User: The target is a DUF2267 domain-containing protein from Candidatus Liptonbacteria.

Target sequence: MNGTSSRGDFAAQFDKALKNAFAKAGLSEADKELALRNLERALILNFCGRAHDLLSPEAQRQLEEKDLKTLDEAMKFLASALPQNKLREVFAAAVGEVMGDFIEKAGM

Starting nanobody, numbered sequentially along the chain: QVQLQESGGGLVQAGGSLRLSCVASGRIYDDDLMVWFRQAPGKERKFVAAILLEYPFYAESVKGRFTISRDNAKNTVHLQMNSLKPEDTAVYYCHSLKSETGADYWGKGTQVTVSS

A model of the two together, with the target as the first chain:
């Protein structure tokens, strides 16, 4: 809902917040970019992996055929294939697992 | 310019609970990254928990025991700490990373001491 996100969608807000955190970590620009790509890939894989068995057989087949390269693409696909409550639960679990590890390892 | 003030620390016996609060002097938005860190004597500051939008994240050592929450109407972030262990003894710091500007702000910390 736009009212709960006064400054844009989740994916854009998440990316911006992480870039700012990396600026504080003292990484080179190349290392920041690589870390962000690895994090986004980990989120996509975890999110889609958790969602897979909840999908219809047709949606499972479509997911297996797609090359989802961004979190936005993954969100758009899964939003079309899952009820909103399940989508939010699955994403929250993916974020919790992947982001906790990432922030801890980044020395934040 | 934002100032952060932690409260709710103290002395508690192992197995007990504490609830920390962090009050900001300015507005907190959902897209601001709000973080709790802790620093034990002689050790590096370590991540404890964070919240971005409605999604909390936790260090492995506190999962299932600690819960972070945010009340933007009150410009406050909370850390509910249950099943406390002596290893949780530290100064707990609130940290805000503003999405709009990239500016970060730190509180002065609140001491948590868990006795065996």
């Amino acid at each position: 809902m736009n009212g709960t996100s006064s400054r844009g969608d989740f994916a854009a807000q998440f990316d911006k917040a992480l870039k700012n955190a990396f600026a504080k970590a003292g990484l080179s620009e190349a290392d920041k970019e690589l870390a962000l790509r690895n994090l986004e890939r980990a989120l996509i894989l975890n999110f889609c992996g958790r969602a897979h068995d909840l999908l219809s057989p047709e949606a499972q087949r479509q997911l297996e055929e797609k090359d989802l390269k961004t979190l936005d693409e993954a969100m758009k696909f899964l939003a079309s294939a899952l009820p909103q409550n399940k989508l939010r639960e699955v994403f929250a679990a993916a974020v919790g697992e992947v982001m906790g590890d990432f922030i801890e390892k980044a020395g934040m | 310019q934002v100032q952060l003030q932690e409260s709710g620390g103290g002395l508690v016996q192992a197995g007990g609970s504490l609830r920390l609060s962090c009050v900001a002097s300015g507005r907190i938005y959902d897209d601001d990254l709000m973080v709790w860190f802790r620093q034990a004597p002689g050790k590096e500051r370590k991540f404890v928990a964070a919240i971005l939008l409605e999604y909390p994240f936790y260090a492995e050592s506190v999962k299932g025991r600690f819960t972070i929450s945010r009340d933007n109407a009150k410009n406050t972030v909370h850390l509910q700490m249950n099943s406390l262990k002596p290893e949780d003894t530290a100064v707990y710091y609130c940290h805000s990373l503003k999405s709009e500007t990239g500016a970060d702000y730190w509180g002065k910390g609140t001491q948590v001491t868990v006795s065996s």

Model: All structures and all gains, losses or ties in binding described here are computed, not measured.

User: What would you expect from a binder with isoleucine in place of Tyr55, in CDR2?

Model: Expect roughly unchanged binding. Tyr55 rests against a hydrophobic patch formed by the target's Phe10, Phe91, Ala92 and Val95. Isoleucine keeps all but Phe91, while the binder's Leu53 gains contact with the target's Phe14, which may compensate. The starting design remains the parent for the next variant.

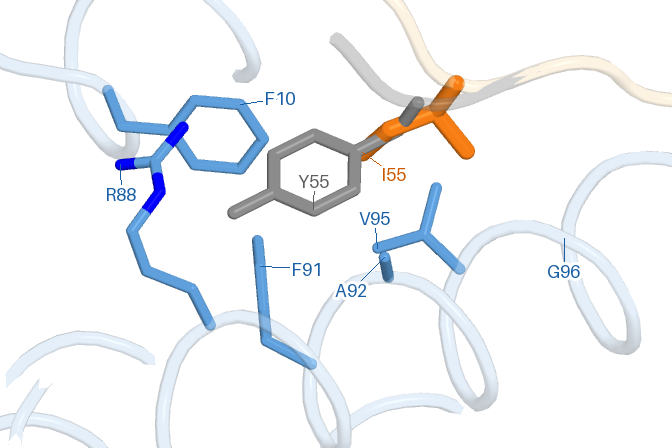
Isoleucine (orange) in place of Tyr55 (gray), with target residues including Phe10, Phe91 and Val95 in blue. These views use one predicted model apiece and draw its polar contacts as dashes; the discussion ignores those that don't recur across predictions.

User: Is the variant with asparagine in place of Asp31 and aspartate in place of Glu54 predicted to bind better?

Model: No, it is predicted to be worse. In the parent, Asp31 of CDR1 touches the target's Gln13, and Glu54 of CDR2 forms a salt bridge with its Arg88. The variant cannot be placed reliably on the target, and this pair alone does not show which substitution is responsible.

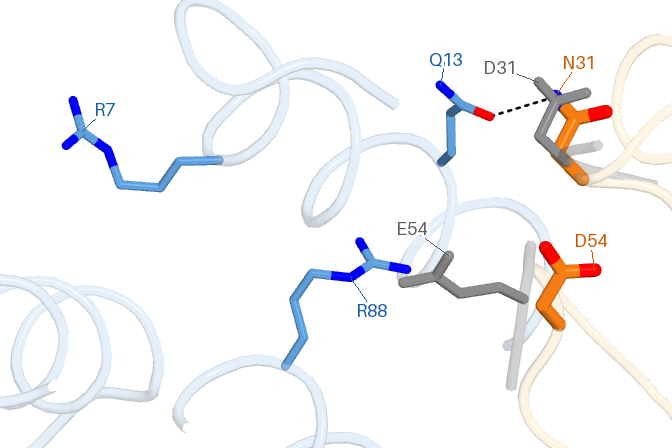
Asparagine at 31 and aspartate at 54, with the target's Arg7, Gln13 and Arg88.

User: Would I regret ordering proline in place of Leu52?

Model: Probably, as predicted binding gets worse. Leu52, in CDR2, lies against the target's Phe14 and Ala17, whereas the variant has no dependable bound position. Proline has less reach and restricts the backbone, either of which could disturb this loop.

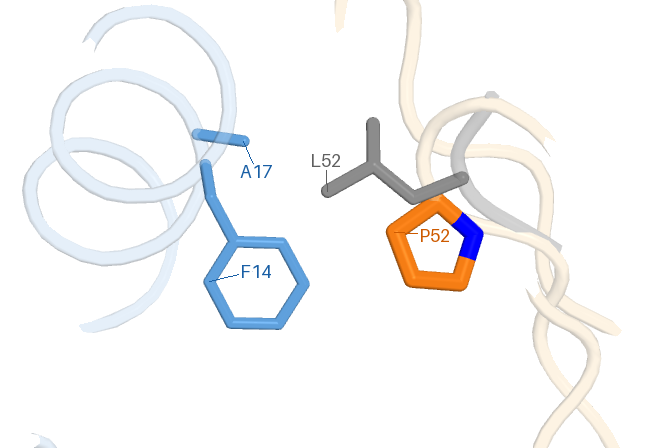
Proline in place of Leu52, overlaid on the parent's pose beside the target's Phe14 and Ala17.

User: What should I expect from tyrosine in place of Leu97, in CDR3?

Model: Expect weaker binding. Leu97 meets Asn20 and Ala21 on a target helix. Tyrosine brings a rigid ring and a hydroxyl, but the modelled complex is too uncertain to show whether either is the problem.

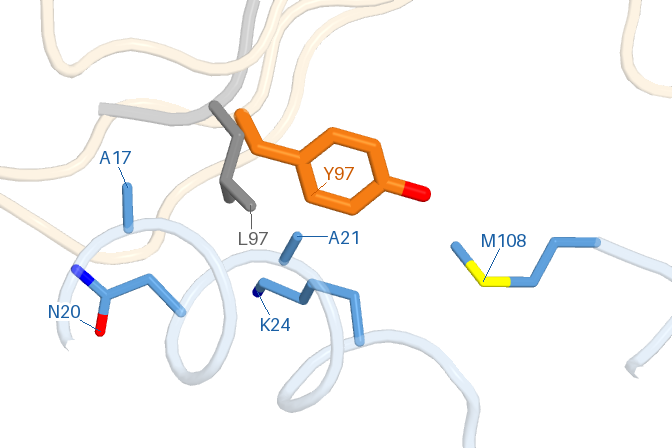
Tyrosine in place of Leu97, near the target's Asn20, Ala21 and Lys24.

User: Is phenylalanine in place of Leu97 predicted to make a better binder?

Model: No, it is predicted to be worse than the parent. Again no trustworthy arrangement replaces leucine's contacts with the target's Asn20 and Ala21. Since phenylalanine lacks the hydroxyl, that group alone is unlikely to explain the tyrosine result. Leu97 stays.

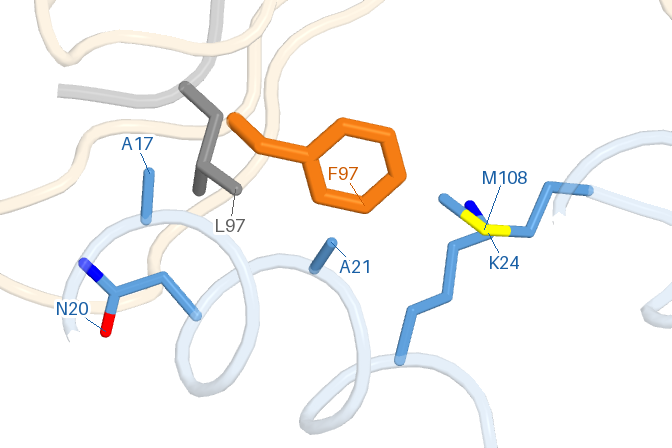
Phenylalanine in place of Leu97, near the target's Asn20, Ala21 and Met108.

User: Is aspartate in place of Glu54, on its own, something I'd regret ordering?

Model: Probably, since binding is predicted to weaken and the binder's placement becomes uncertain. Aspartate keeps the negative charge but is one carbon shorter, so it may struggle to reach the target's Arg88. This substitution could account for the earlier pair's loss, which leaves the effect of Asn31 unknown.

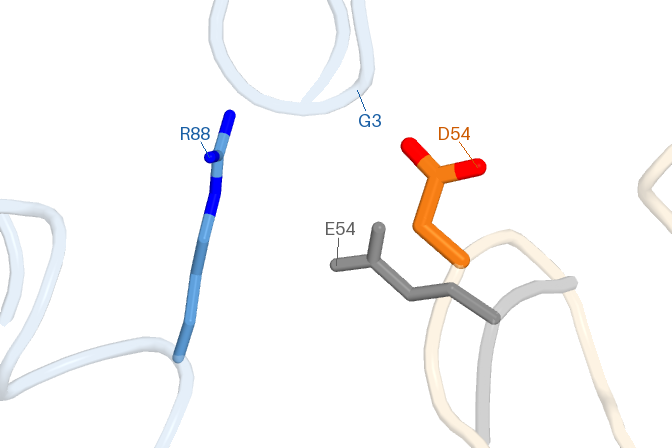
Aspartate in place of Glu54, with the target's Gly3 and Arg88.

User: What would you expect from isoleucine in place of Leu53 together with phenylalanine in place of Tyr55?

Model: Expect much stronger binding, and this variant becomes the parent. Position 53 trades the target's Phe10 for Gln13 and Phe14. Phe55 keeps tyrosine's partners and adds the target's Phe14 and Arg88. The binder's Leu52 also reaches the target's Leu18, although its Leu97 loses contact with Asn20 and its Asp104 no longer rests against Lys24.

CDR2 seems to sit more snugly in the hydrophobic patch, where a ring without a hydroxyl avoids the cost of burying a polar group. Neither substitution can take the credit alone.

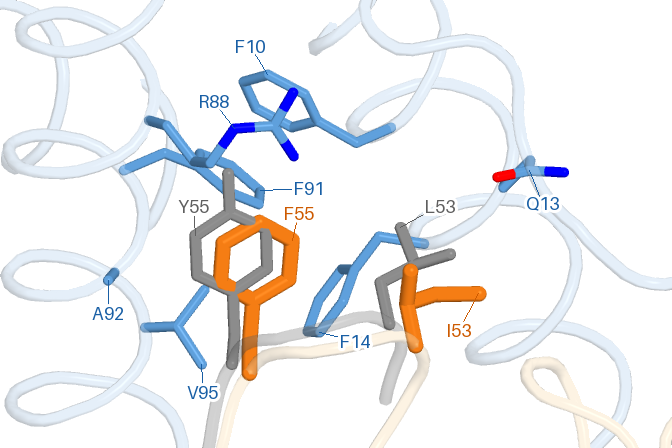
Isoleucine at 53 and phenylalanine at 55, with the target's Phe10, Gln13, Phe14 and Phe91.

User: Is the variant with asparagine in place of Ser99, in CDR3, predicted to be the better binder?

Model: Yes, it is predicted to be better. Ser99 only grazes the target's Ala17 and Asn20. The longer asparagine lies against Asn20 and hydrogen-bonds to it, a pairing that suits amides because they both donate and accept hydrogen bonds. The binder's framework Phe47 also gains contact with the target's Met108. Asn99 joins the parent.

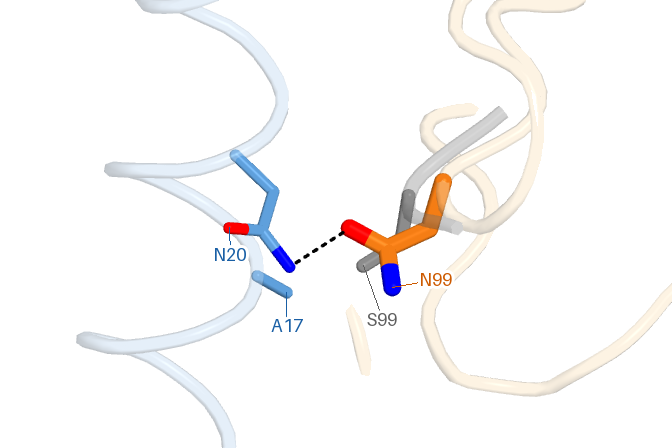
Asparagine in place of Ser99, beside the target's Ala17 and Asn20.

User: Would I regret ordering isoleucine in place of Leu52?

Model: Not really, as predicted binding is about the same. Leucine touches the target's Phe14, Ala17 and Leu18, while isoleucine keeps only Phe14. The binder's Ile53 and Phe55 lose some contacts too, but new ones with the target's Phe10, Gln13 and Asn20 may offset this. The parent keeps Leu52.

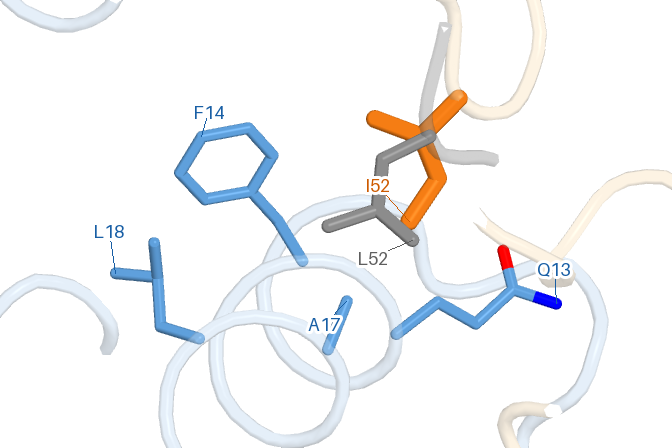
Isoleucine in place of Leu52, with the target's Phe14, Ala17 and Leu18.

User: What would you expect from phenylalanine in place of Leu52?

Model: Expect much weaker binding. The ring keeps the target's Phe14 and Ala17 but meets Gln13 instead of Leu18, and the binder shifts. Its Ile53 and Phe55 both lose the target's Phe14, and its Phe47 trades Met108 for Glu104. The ring appears too bulky to fit without displacing its neighbors.

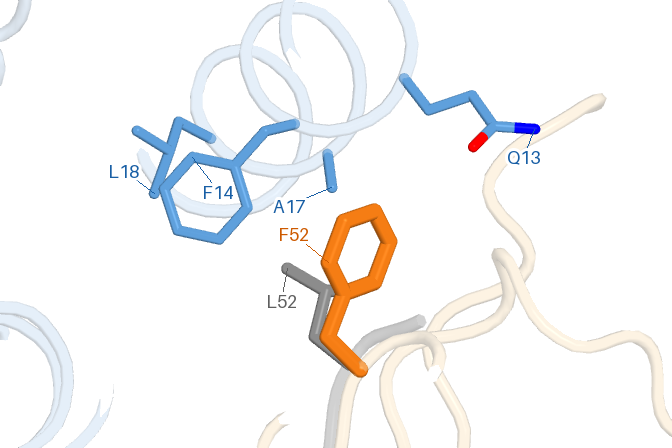
Phenylalanine in place of Leu52, with the target's Gln13, Phe14, Ala17 and Leu18.

User: Is tryptophan in place of Phe55 predicted to bind better?

Model: No, it is predicted to be far worse. Phe55 nestles among the target's Phe10, Phe14, Phe91, Ala92 and Val95, whereas the variant yields no credible complex. A site that accommodates a single ring plausibly lacks room for tryptophan's fused pair.

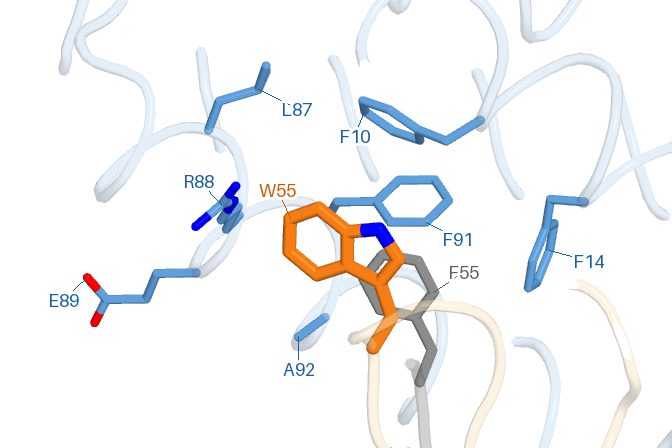
Tryptophan in place of Phe55, among the target's Phe10, Phe14, Phe91 and Ala92.

User: Is lysine in place of Leu52 an order I'd regret?

Model: Probably, because predicted binding falls sharply and no reliable placement emerges. Leucine's partners on the target, Phe14, Ala17 and Leu18, are all nonpolar. Lysine would likely have to bury a charge among them with nothing to balance it.

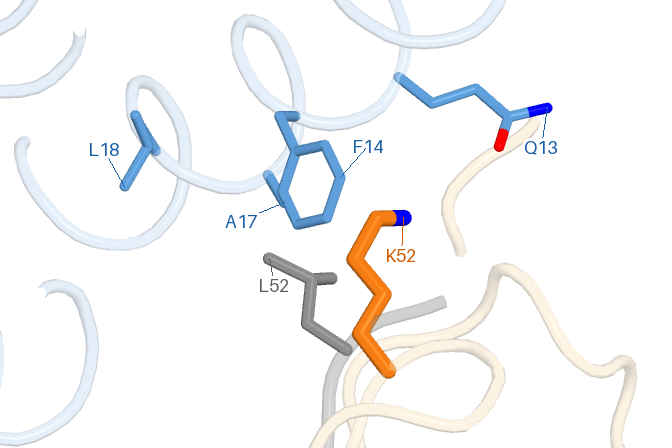
Lysine in place of Leu52, near the target's Phe14, Ala17 and Leu18.

User: What should I expect from methionine in place of Ile53?

Model: Expect weaker binding. Methionine keeps the target's Gln13 and Phe14 and adds Phe10. However, the binder's Leu52 loses Leu18, and its Asn99 no longer lies against Asn20, though it gains a hydrogen bond to the Gln13 backbone. With gains as well as losses, the contacts do not clearly explain the result.

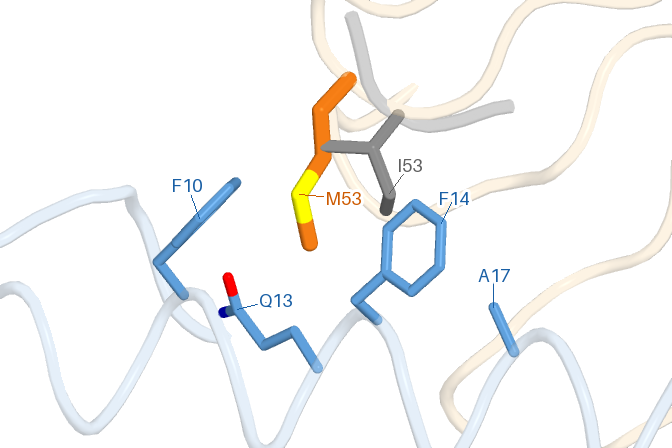
Methionine in place of Ile53, with the target's Phe10, Gln13 and Phe14.

User: Is the variant with serine in place of Glu54 predicted to be the better binder?

Model: No, it is predicted to be worse. Serine hydrogen-bonds to the target's Arg88, but the salt bridge is gone. The binder's Leu52 also loses the target's Leu18, and Ile53 and Phe55 lose its Phe14. Together with the aspartate result, this suggests that position 54 needs both charge and reach.

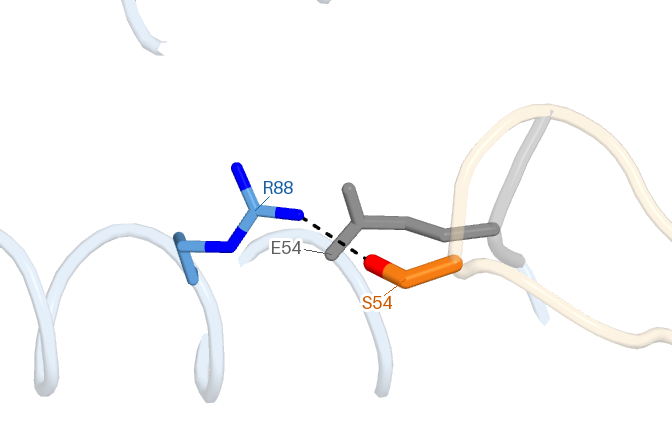
Serine in place of Glu54, beside the target's Arg88.

User: Would I regret ordering isoleucine in place of Asp31 plus lysine in place of Ile53?

Model: Probably, as binding is predicted to be much worse, with no convincing bound arrangement. In the parent, Asp31 just brushes the target's Ala17, while Ile53 sits against its Gln13 and Phe14. A charge beside Phe14 is a plausible cause, but the two substitutions cannot be separated.

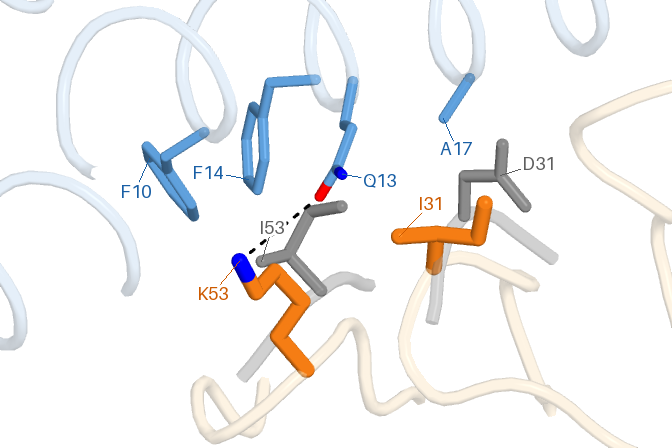
Isoleucine at 31 and lysine at 53, with the target's Phe10, Gln13, Phe14 and Ala17.

User: What would you expect from phenylalanine in place of Leu97 in the current parent?

Model: Expect stronger binding, so Phe97 is carried forward. Like leucine, it touches the target's Ala21. The gains lie elsewhere: the binder's Leu33 now meets Ala21 too, and its Phe57 reaches the target's Phe14.

The same substitution is predicted to weaken the starting design. This parent has Ile53, Phe55 and Asn99, which may seat the binder so that the ring fits, though the contacts do not establish how.

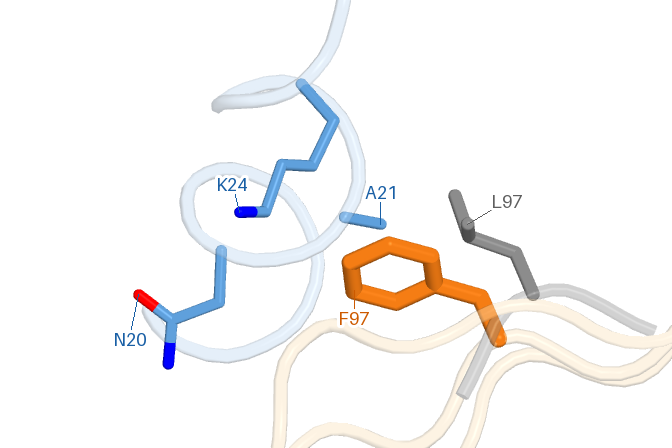
Phenylalanine in place of Leu97, with the target's Asn20, Ala21 and Lys24.

User: Is the variant with aspartate in place of Phe55 and serine in place of Gly102 predicted to bind better?

Model: No, it is predicted to be far worse, and its position on the target is unresolved. Aspartate puts a charge where a ring filled the target's hydrophobic patch, which is the likelier cause. Gly102, in CDR3, only skims the target's Lys24, but serine could still contribute by restricting the loop.

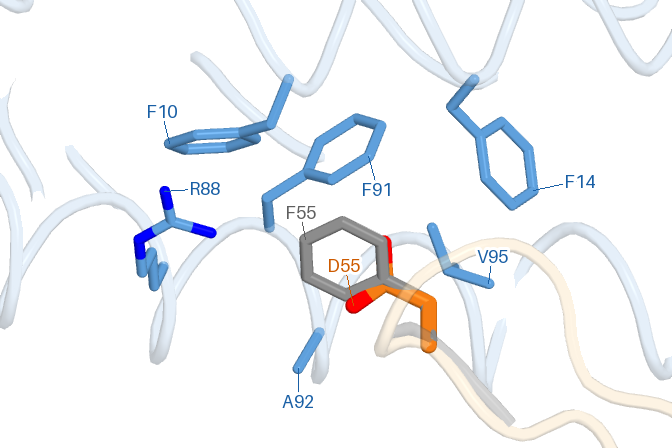
Aspartate in place of Phe55, overlaid on the parent's pose among the target's Phe10, Phe14 and Phe91.

User: Would I regret ordering tyrosine in place of Phe55 with tryptophan in place of Phe57?

Model: Probably, since predicted binding drops a long way. Tyr55 loses the target's Phe14 while keeping the rest of its patch. Trp57, also in CDR2, retains the target's Val95 and Met99 but loses Phe14 and Ile103. The binder's Ile53 parts from Phe14 as well, and its Leu52 from Leu18. The added bulk may ease the loop out of place, though neither substitution is isolated here.

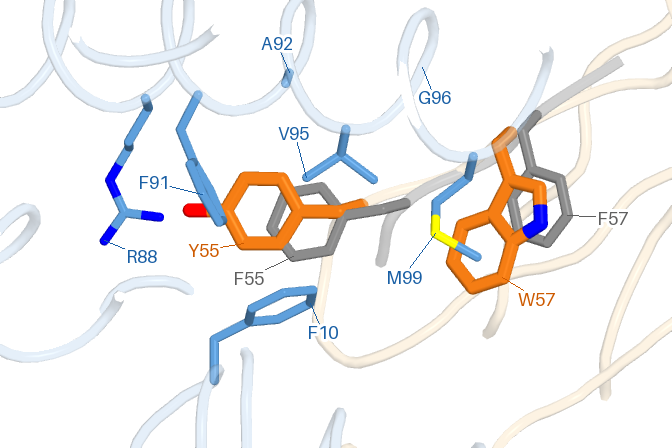
Tyrosine at 55 and tryptophan at 57, with the target's Phe10, Phe91, Val95 and Met99.

User: Which design is best overall?

Model: The one carrying Ile53, Phe55, Phe97 and Asn99. It is predicted to bind far better than the starting design, with a confidently modelled interface.

Its sequence is: QVQLQESGGGLVQAGGSLRLSCVASGRIYDDDLMVWFRQAPGKERKFVAAILIEFPFYAESVKGRFTISRDNAKNTVHLQMNSLKPEDTAVYYCHSFKNETGADYWGKGTQVTVSS

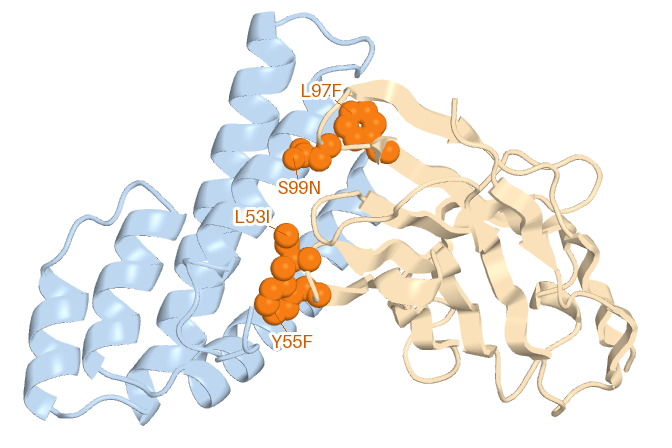
The whole final complex, with the target pale blue, the binder pale orange and the side chains that differ from the start as orange spheres.

User: What does this target want from a binder?

Model: The predictions favor a closely fitted hydrophobic CDR2, with binder positions 52, 53, 55 and 57 gathered around the target's Phe14. Position 52 suits leucine or isoleucine. Isoleucine at 53 and phenylalanine at 55 do best as a pair, with Phe55 covering the target's Phe10, Phe91, Ala92 and Val95. Phe57 extends the contact to the target's Met99 and Ile103, and framework Phe47 meets its Ile103 and Met108.

Among polar contacts, they favor glutamate at 54 for the salt bridge to the target's Arg88, and asparagine at 99 for the hydrogen bond to its Asn20. Phenylalanine at 97, over the target's Ala21, is favored only with the other retained substitutions present, so a rejected substitution can merit another look in a new parent.

They disfavor proline, phenylalanine or lysine at 52, methionine at 53, aspartate or serine at 54, and tryptophan at 55. Charges at 53 or 55 and tryptophan at 57 also look risky, although each appears only alongside another substitution.